Interviewer: The target is a Dabb family protein from Trebonia sp., possibly just one domain of it, and the binder is an antibody Fv.

Target sequence: MIRHTVLFKWAADATDEQKQTAATEVAKLPSIVPSIRAFASGPDAGFAERNSDFAVTADFDDEAGYFAYRDDPAHREIVQRYITPIAAQRAAVQYEF

Starting Fv: VH: EVQLQQSGAELVRPGASVKLSCTASGFTITNDEMHWVKQRPEQGLEWIGRIILPFGSQRYAPKFQDKATITADTSSNTAYLQLSSLTSEDTAVYYCTRLFYPRGGAFDYWGQGTTLTVSS VL: DIQMTQTTSSLSASLGDRVTISCRASQDIDGDLNWYQQKPDGTVKLLIYYASYLASGVPSRFSGSGSGTDYSLTISNLEQEDIATYFCQQQYLPFTTFGGGTKVEIK

Modelled complex:
Amino acid sequence: MIRHTVLFKWAADATDEQKQTAATEVAKLPSIVPSIRAFASGPDAGFAERNSDFAVTADFDDEAGYFAYRDDPAHREIVQRYITPIAAQRAAVQYEF
Amino acid sequence: EVQLQQSGAELVRPGASVKLSCTASGFTITNDEMHWVKQRPEQGLEWIGRIILPFGSQRYAPKFQDKATITADTSSNTAYLQLSSLTSEDTAVYYCTRLFYPRGGAFDYWGQGTTLTVSS
Amino acid sequence: DIQMTQTTSSLSASLGDRVTISCRASQDIDGDLNWYQQKPDGTVKLLIYYASYLASGVPSRFSGSGSGTDYSLTISNLEQEDIATYFCQQQYLPFTTFGGGTKVEIK
């Protein structure tokens, strides 16, 4: 299986409403993208000062499932509408398990 | 049919301000992002900033933070670019464009451009 | 900030030639790369979005490719109407940036 994890740091000028809308819209992805086998997302809990602000984890059967997710038009629209406008940084990893 | 109609050419003196307009037809500006791009003579395209409606969320490239103000009027379906404290460095063509979110976000329609000349 | 580099600022080619224009990002942009055509009269239009998808109404002789940091635009059969300047643009981060442009001329 493939696990994709992405971490975001929000821009300093991102409003609480923008951050909440992003979280709500990202949470729709498992019902939209058929190749997702498991999904979790949420804001940082605040245990350390240097943490990122938001995380997404998605699991796929294989490489093809991950690329189908990555290239999915509905997924890409959500990213460009709700994430990209407020994301200052992102870091991602995909690993086998 | 999607169109972005920009205001006419401007000739202004250094130190003045100017407000350029961009009126959309064929879509409602609250559905997409409205962006502004600068092009100096014989130069490349330079992103100025954008506004996202209905919030009015603005973002600017660092070099335009104190130069440019982007606003919109949803009732007239029009975006505006105000430039302040004009210098010869502001002589350029200014384009408006929209960021179209379907299929991953791109500037799919551009205005015709507005020529601004700052002359002493 | 993500710097977009088009190392070739100008090129000349014959009608019917295959032309390839390169664009490099200063970091991985995960395919969030668009191509634009600016005609000599200043008219700008979208050619390619998300590295390789052809925009509506764009002739099939245009194609885009690449991933990570390296991208290219290809014109398979250069026509007179393709005389223009071509810009790449990243849409990966909120501070979108353009490449410097590549001017295509007929020799």

Which part of the target forms the site?

Designer: It spans helical residues around Gln18 and from Tyr66 to Tyr82, loops around Asp13 and Pro85, and a strand from Ala88 to Arg90. Numbering is sequential along each chain and follows no antibody scheme. All structures and binding effects here are computed, and only experiments could confirm them.

Interviewer: Call the best design so far the template, beginning with the starting Fv. What does heavy-chain p.Pro102Ala do in CDR-H3?

Designer: It is predicted to weaken binding, so proline stays. The proline rests against target Glu77, whereas the alanine design cannot be placed reliably on the target. The ring may both supply contact and hold the loop in shape.

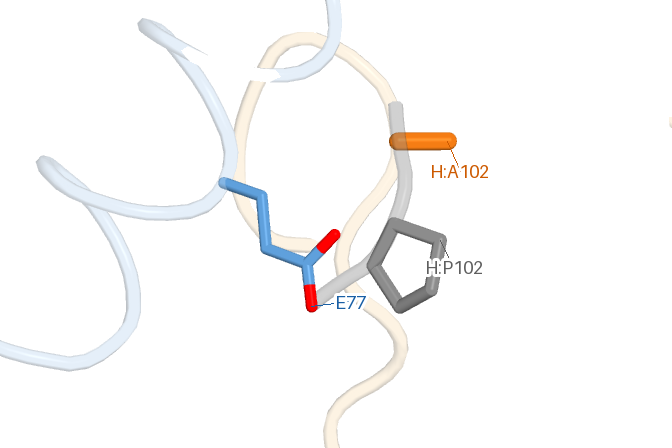
Heavy-chain p.Pro102Ala overlaid on the template's pose, with the old side chain gray, the new one orange and target Glu77 blue. Here and below, any dashes link polar atoms that lie close in one sampled model; the text follows the consensus of the predictions, so the two can differ.

Interviewer: What about light-chain p.Gln91Asn in CDR-L3?

Designer: That is predicted to be highly damaging, and the template stands. The glutamine's backbone hydrogen-bonds to target Gln80, but asparagine leaves the binding arrangement uncertain. A backbone bond does not explain a side-chain preference, though the longer amide perhaps helps position the loop.

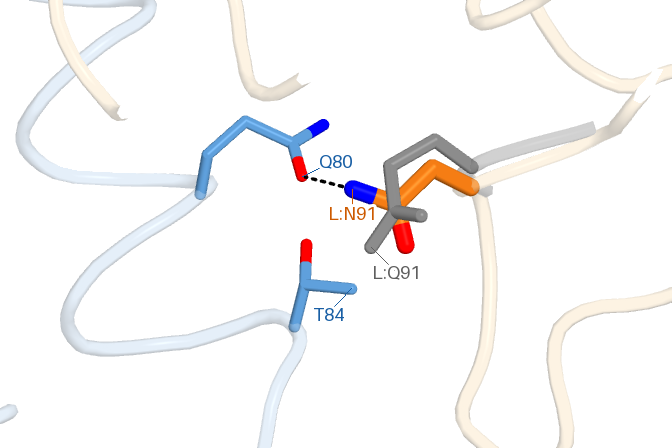
Light-chain p.Gln91Asn with target Gln80 and Thr84.

Interviewer: And heavy-chain p.Tyr101Trp in CDR-H3?

Designer: This design is predicted to bind much more weakly and is set aside. Tyrosine lies against target Glu77, Gln80 and Arg81, while tryptophan yields no dependable model of the complex. The larger double ring may fit poorly along that helix.

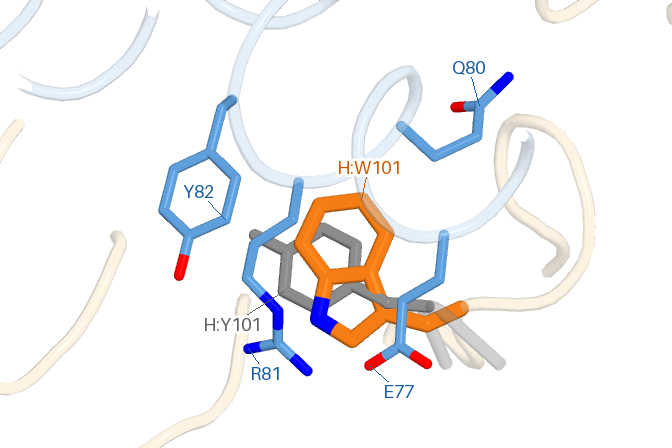
Heavy-chain p.Tyr101Trp overlaid on the template's pose, with target Glu77, Gln80, Arg81 and Tyr82.

Interviewer: How does light-chain p.Pro94Ala fare in CDR-L3?

Designer: It is predicted to stabilize the complex and enters the template. Proline sits against target Pro85 and Ala87. Alanine contacts target Pro85 and Ile86 and forms backbone-to-backbone hydrogen bonds with target Thr84 and Ala87. Unlike proline, it has a backbone NH to donate, which probably helps the two loops pair. Light-chain Leu93 also settles against target Ala87, Ala88 and Gln89, although heavy-chain Pro102 loses contact with target Glu77.

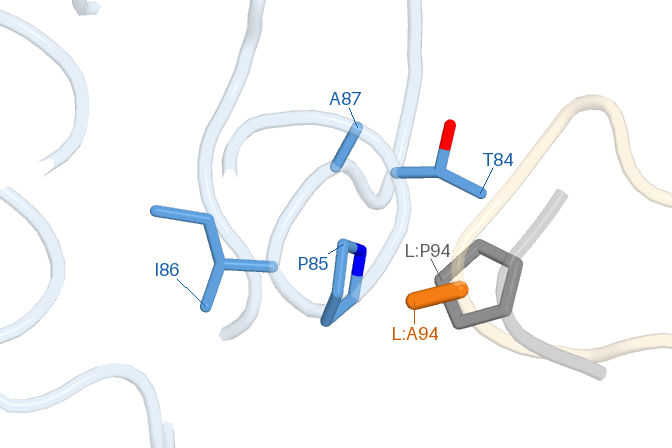
Light-chain p.Pro94Ala with target Thr84, Pro85, Ile86 and Ala87.

Interviewer: On that template, what does light-chain p.Asp32Thr do in CDR-L1?

Designer: It is predicted to destabilize the complex, so aspartate is kept. Aspartate makes a salt bridge with target Arg76 and a hydrogen bond to target Gln80, while threonine only grazes them. Removing a negative charge beside the arginine is the likely cost.

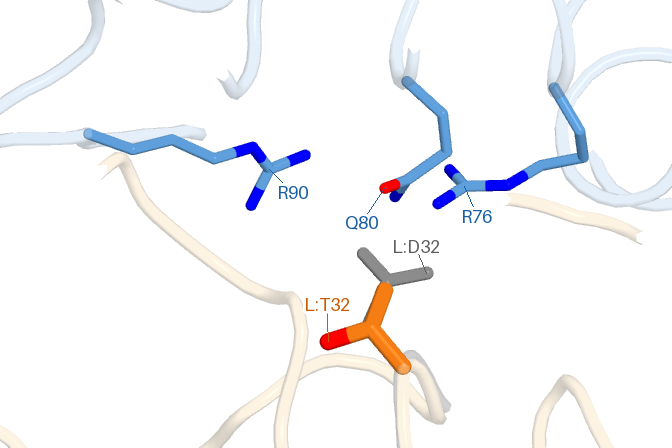
Light-chain p.Asp32Thr with target Arg76, Gln80 and Arg90.

Interviewer: What happens with heavy-chain p.Gly105Tyr in CDR-H3?

Designer: Binding is predicted to weaken sharply, and glycine remains. It just brushes target Gln80, and with tyrosine there the Fv has no well-defined placement. There may be no room for a ring, or the loop may need backbone angles that favor glycine.

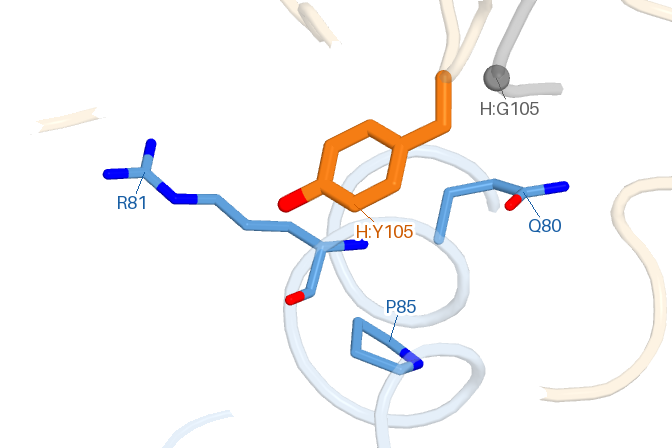
Heavy-chain p.Gly105Tyr with target Gln80, Arg81 and Pro85.

Interviewer: And heavy-chain p.Ser57Tyr in CDR-H2?

Designer: This design is predicted to bind more tightly and becomes the template. Serine's hydrogen bond to target Gln18 gives way to tyrosine packing against target Thr15 and Gln18. Elsewhere, heavy-chain Tyr101 loses contact with target Glu77. The larger side chain may engage this edge of the site more fully than serine can.

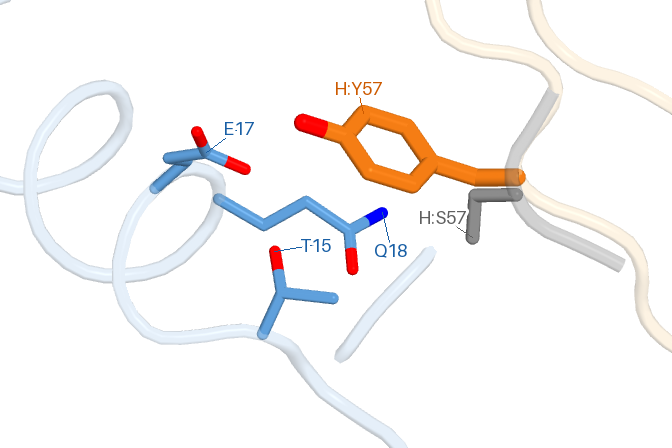
Heavy-chain p.Ser57Tyr with target Thr15, Glu17 and Gln18.

Interviewer: What if that position then takes heavy-chain p.Tyr57Asp?

Designer: The mutation is predicted to be tolerated, with no clear gain, so tyrosine stays. Aspartate trades the ring's packing for a hydrogen bond to target Gln18, suggesting that an aromatic residue is optional. Serine bonds to the same residue, so the contacts do not explain why only aspartate matches tyrosine.

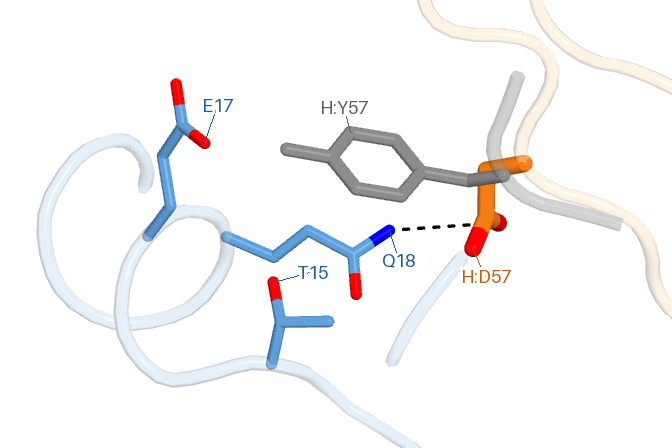
Heavy-chain p.Tyr57Asp with target Thr15, Glu17 and Gln18.

Interviewer: How about heavy-chain p.Arg50Lys, also in CDR-H2?

Designer: It is predicted to be damaging and is not adopted. Arginine hydrogen-bonds to the backbone of target Pro85, which lysine hardly reaches, though heavy-chain Tyr101 regains target Glu77. Since the charge is unchanged, arginine's reach and hydrogen-bonding geometry probably make the difference.

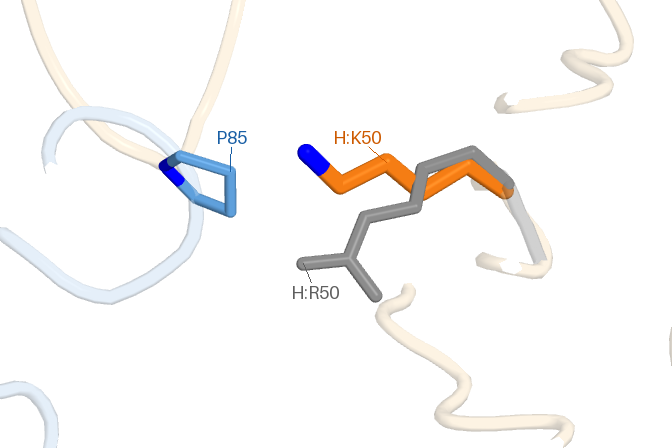
Heavy-chain p.Arg50Lys with target Pro85.

Interviewer: What does heavy-chain p.Gly104Pro do in CDR-H3?

Designer: It is predicted to destabilize the complex severely, so the template keeps glycine. The glycine backbone hydrogen-bonds to target Gln80, whereas the proline design has no trustworthy docking arrangement. Proline restricts the backbone and removes its NH, and either change could disrupt this loop.

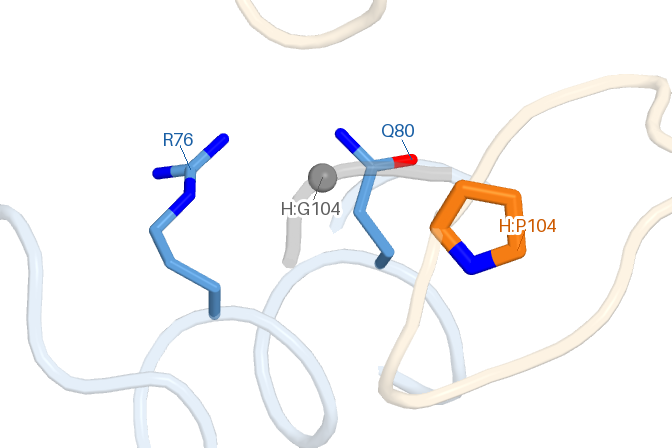
Heavy-chain p.Gly104Pro overlaid on the template's pose, with target Arg76 and Gln80.

Interviewer: And heavy-chain p.Arg59Trp in CDR-H2?

Designer: Predicted binding is about the same, and arginine is retained. It forms a salt bridge with target Asp13 and a hydrogen bond to the backbone of target Pro85. Tryptophan instead spreads over target Ala11, Asp13, Ala14, Pro85 and Ile86. Heavy-chain Arg50 and Tyr101 gain packing against target Pro85 and Glu77 respectively, while light-chain Tyr92 loses a hydrogen bond to target Arg90. Broader packing seems to offset the lost polar interactions.

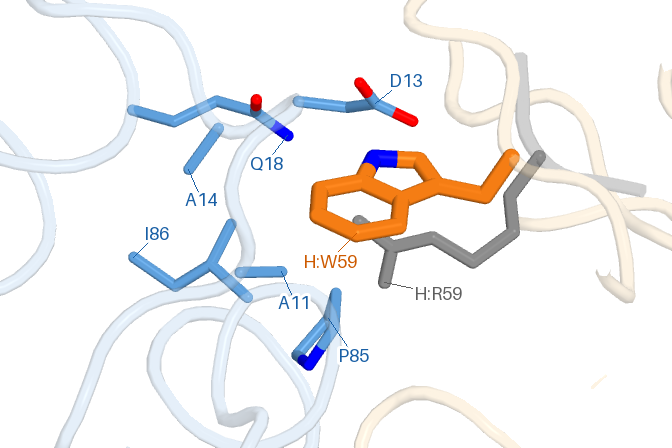
Heavy-chain p.Arg59Trp with target Ala11, Asp13, Ala14, Pro85 and Ile86.

Interviewer: What is the outcome for light-chain p.Tyr92Arg in CDR-L3?

Designer: The design is predicted to bind far more weakly and is dropped. Tyrosine lies against target Arg90 and hydrogen-bonds to it through both backbone and side chain. With arginine, the complex cannot be modelled convincingly, plausibly because a ring is lost and two positive charges meet.

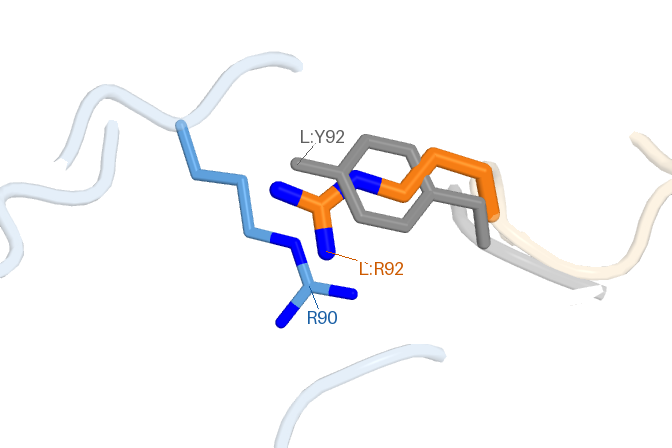
Light-chain p.Tyr92Arg overlaid on the template's pose, with target Arg90.

Interviewer: How does light-chain p.Tyr50Glu fare in CDR-L2?

Designer: It is predicted to weaken binding greatly, so tyrosine stays. Tyrosine hydrogen-bonds to target Asp71 and rests against both it and target Arg76. Glutamate makes a salt bridge with that arginine and a hydrogen bond to target Gln80, and light-chain Asp30 and Asp32 gain polar contacts too. However, heavy-chain Asn31 and light-chain Gln91 lose their backbone bonds to target Arg81 and Gln80, and heavy-chain Ile52 leaves target Pro85. The local attractions may come at the expense of the overall fit.

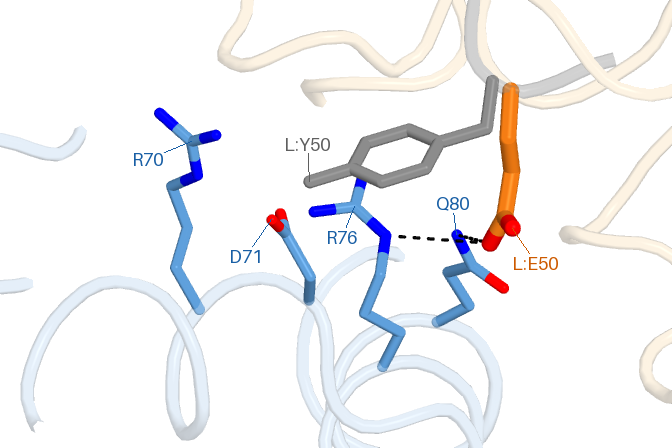
Light-chain p.Tyr50Glu with target Arg70, Asp71, Arg76 and Gln80.

Interviewer: Back in CDR-H2, what about heavy-chain p.Tyr57Gln?

Designer: It is predicted to be roughly neutral, leaving the template unchanged. Glutamine gives up tyrosine's contact with target Thr15, still lies against target Gln18, and hydrogen-bonds to that residue and target Asp13. Heavy-chain Phe55 gains contact with target Gln18 and Thr21, and heavy-chain Tyr101 with target Glu77. This polar patch appears to accept hydrogen bonding in place of a ring.

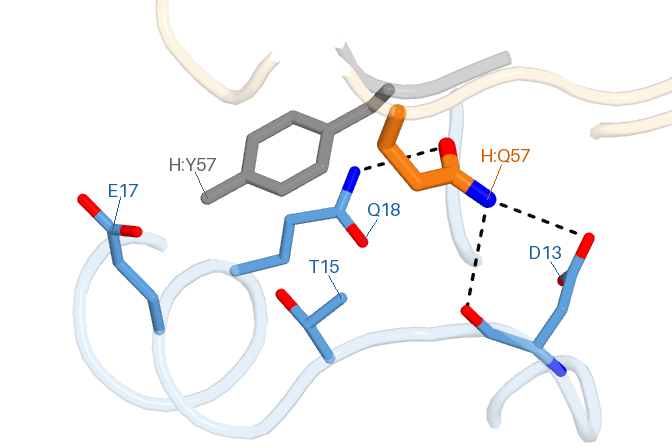
Heavy-chain p.Tyr57Gln with target Asp13, Thr15, Glu17 and Gln18.

Interviewer: And light-chain p.Tyr92Phe in CDR-L3?

Designer: This mutation is predicted to be tolerated, without an advantage, and is not carried forward. Phenylalanine loses the hydrogen bonds to target Arg90 but still leans on it, and heavy-chain Tyr101 regains target Glu77. Together with the arginine design, this suggests that the ring matters more than the hydroxyl.

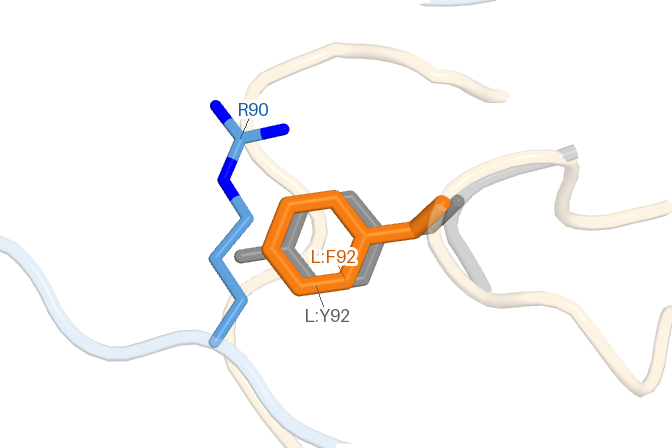
Light-chain p.Tyr92Phe with target Arg90.

Interviewer: What happens with heavy-chain p.Tyr101Arg in CDR-H3?

Designer: It is predicted to be very damaging, and tyrosine remains. In this template the ring contacts target Gln80 and Arg81, while the arginine design finds no reliable placement. Repulsion from target Arg81 could contribute, but uncharged tryptophan also fares badly, which points to a need for tyrosine's shape.

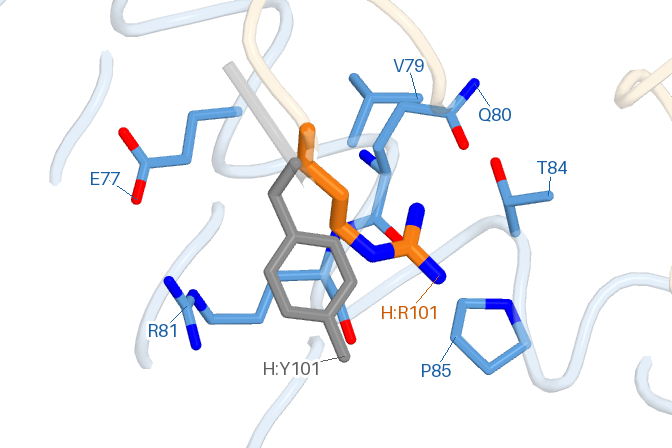
Heavy-chain p.Tyr101Arg overlaid on the template's pose, with target residues including Glu77, Gln80 and Arg81.

Interviewer: How about heavy-chain p.Pro54Lys in CDR-H2?

Designer: It is predicted to strengthen binding and joins the template. Proline has no consistent contact with the target, whereas lysine hydrogen-bonds to target Tyr82. Neighboring heavy-chain Phe55 gains packing against target Gln18, Thr21 and Tyr82. In exchange, heavy-chain Arg50 and Arg59 lose their bonds to the backbone of target Pro85, and heavy-chain Tyr57 leaves target Thr15. The benefit could come from lysine's reach, from freeing the loop of proline, or from both.

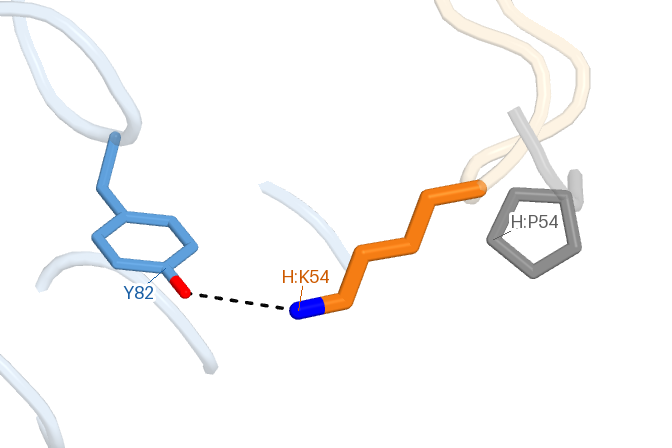
Heavy-chain p.Pro54Lys with target Tyr82.

Interviewer: What does heavy-chain p.Gly104Ser do in CDR-H3?

Designer: It is predicted to leave binding about the same, so glycine is kept. In this template glycine only skims target Arg76 and Gln80. Serine hydrogen-bonds to that arginine, and light-chain Gln91 gains a bond to target Gln80. A small side chain seems to fit, but the new bonds may merely replace bonds to water.

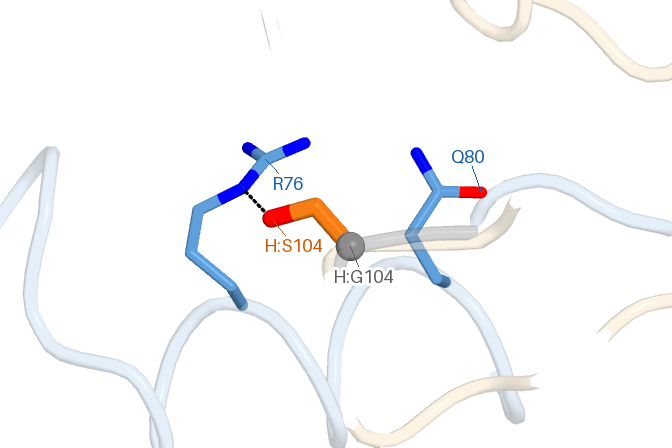
Heavy-chain p.Gly104Ser with target Arg76 and Gln80.

Interviewer: Which design is best overall?

Designer: The one combining light-chain p.Pro94Ala with heavy-chain p.Ser57Tyr and p.Pro54Lys. It is predicted to bind much more tightly than the starting Fv, and its interface is modelled with confidence.

Final Fv: VH: EVQLQQSGAELVRPGASVKLSCTASGFTITNDEMHWVKQRPEQGLEWIGRIILKFGYQRYAPKFQDKATITADTSSNTAYLQLSSLTSEDTAVYYCTRLFYPRGGAFDYWGQGTTLTVSS VL: DIQMTQTTSSLSASLGDRVTISCRASQDIDGDLNWYQQKPDGTVKLLIYYASYLASGVPSRFSGSGSGTDYSLTISNLEQEDIATYFCQQQYLAFTTFGGGTKVEIK

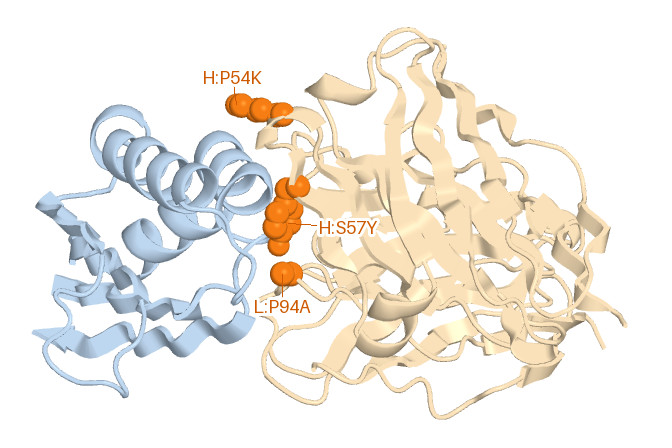
The whole final complex, with the target pale blue, the binder pale orange and the side chains that differ from the start as orange spheres.

Interviewer: So what does this target want from a binder?

Designer: Along the target's helical stretch, the predictions favor heavy-chain Tyr101 against target Glu77, Gln80 and Arg81, light-chain Tyr50 against target Asp71 and Arg76, and acidic light-chain Asp32 paired with that arginine. In CDR-L3 they favor light-chain Gln91, an aromatic ring at light-chain position 92 beside target Arg90, and light-chain Ala94, whose backbone pairs with the target loop.

CDR-H2 allows more choice. Heavy-chain Lys54 is favored near target Tyr82, with heavy-chain Phe55 packed alongside. Heavy-chain position 57 accepts tyrosine, aspartate or glutamine, and heavy-chain position 59 arginine or tryptophan, though arginine is preferred to lysine at heavy-chain position 50.

In the heavy chain, the predictions argue against tryptophan or arginine at 101, alanine at 102, proline at 104 and tyrosine at 105. In the light chain, they argue against removing the charge of Asp32, shortening Gln91, or replacing Tyr50 with glutamate or Tyr92 with arginine. Extra polar contacts are not enough on their own, and the designs predicted to do best add them while preserving the fit of both chains.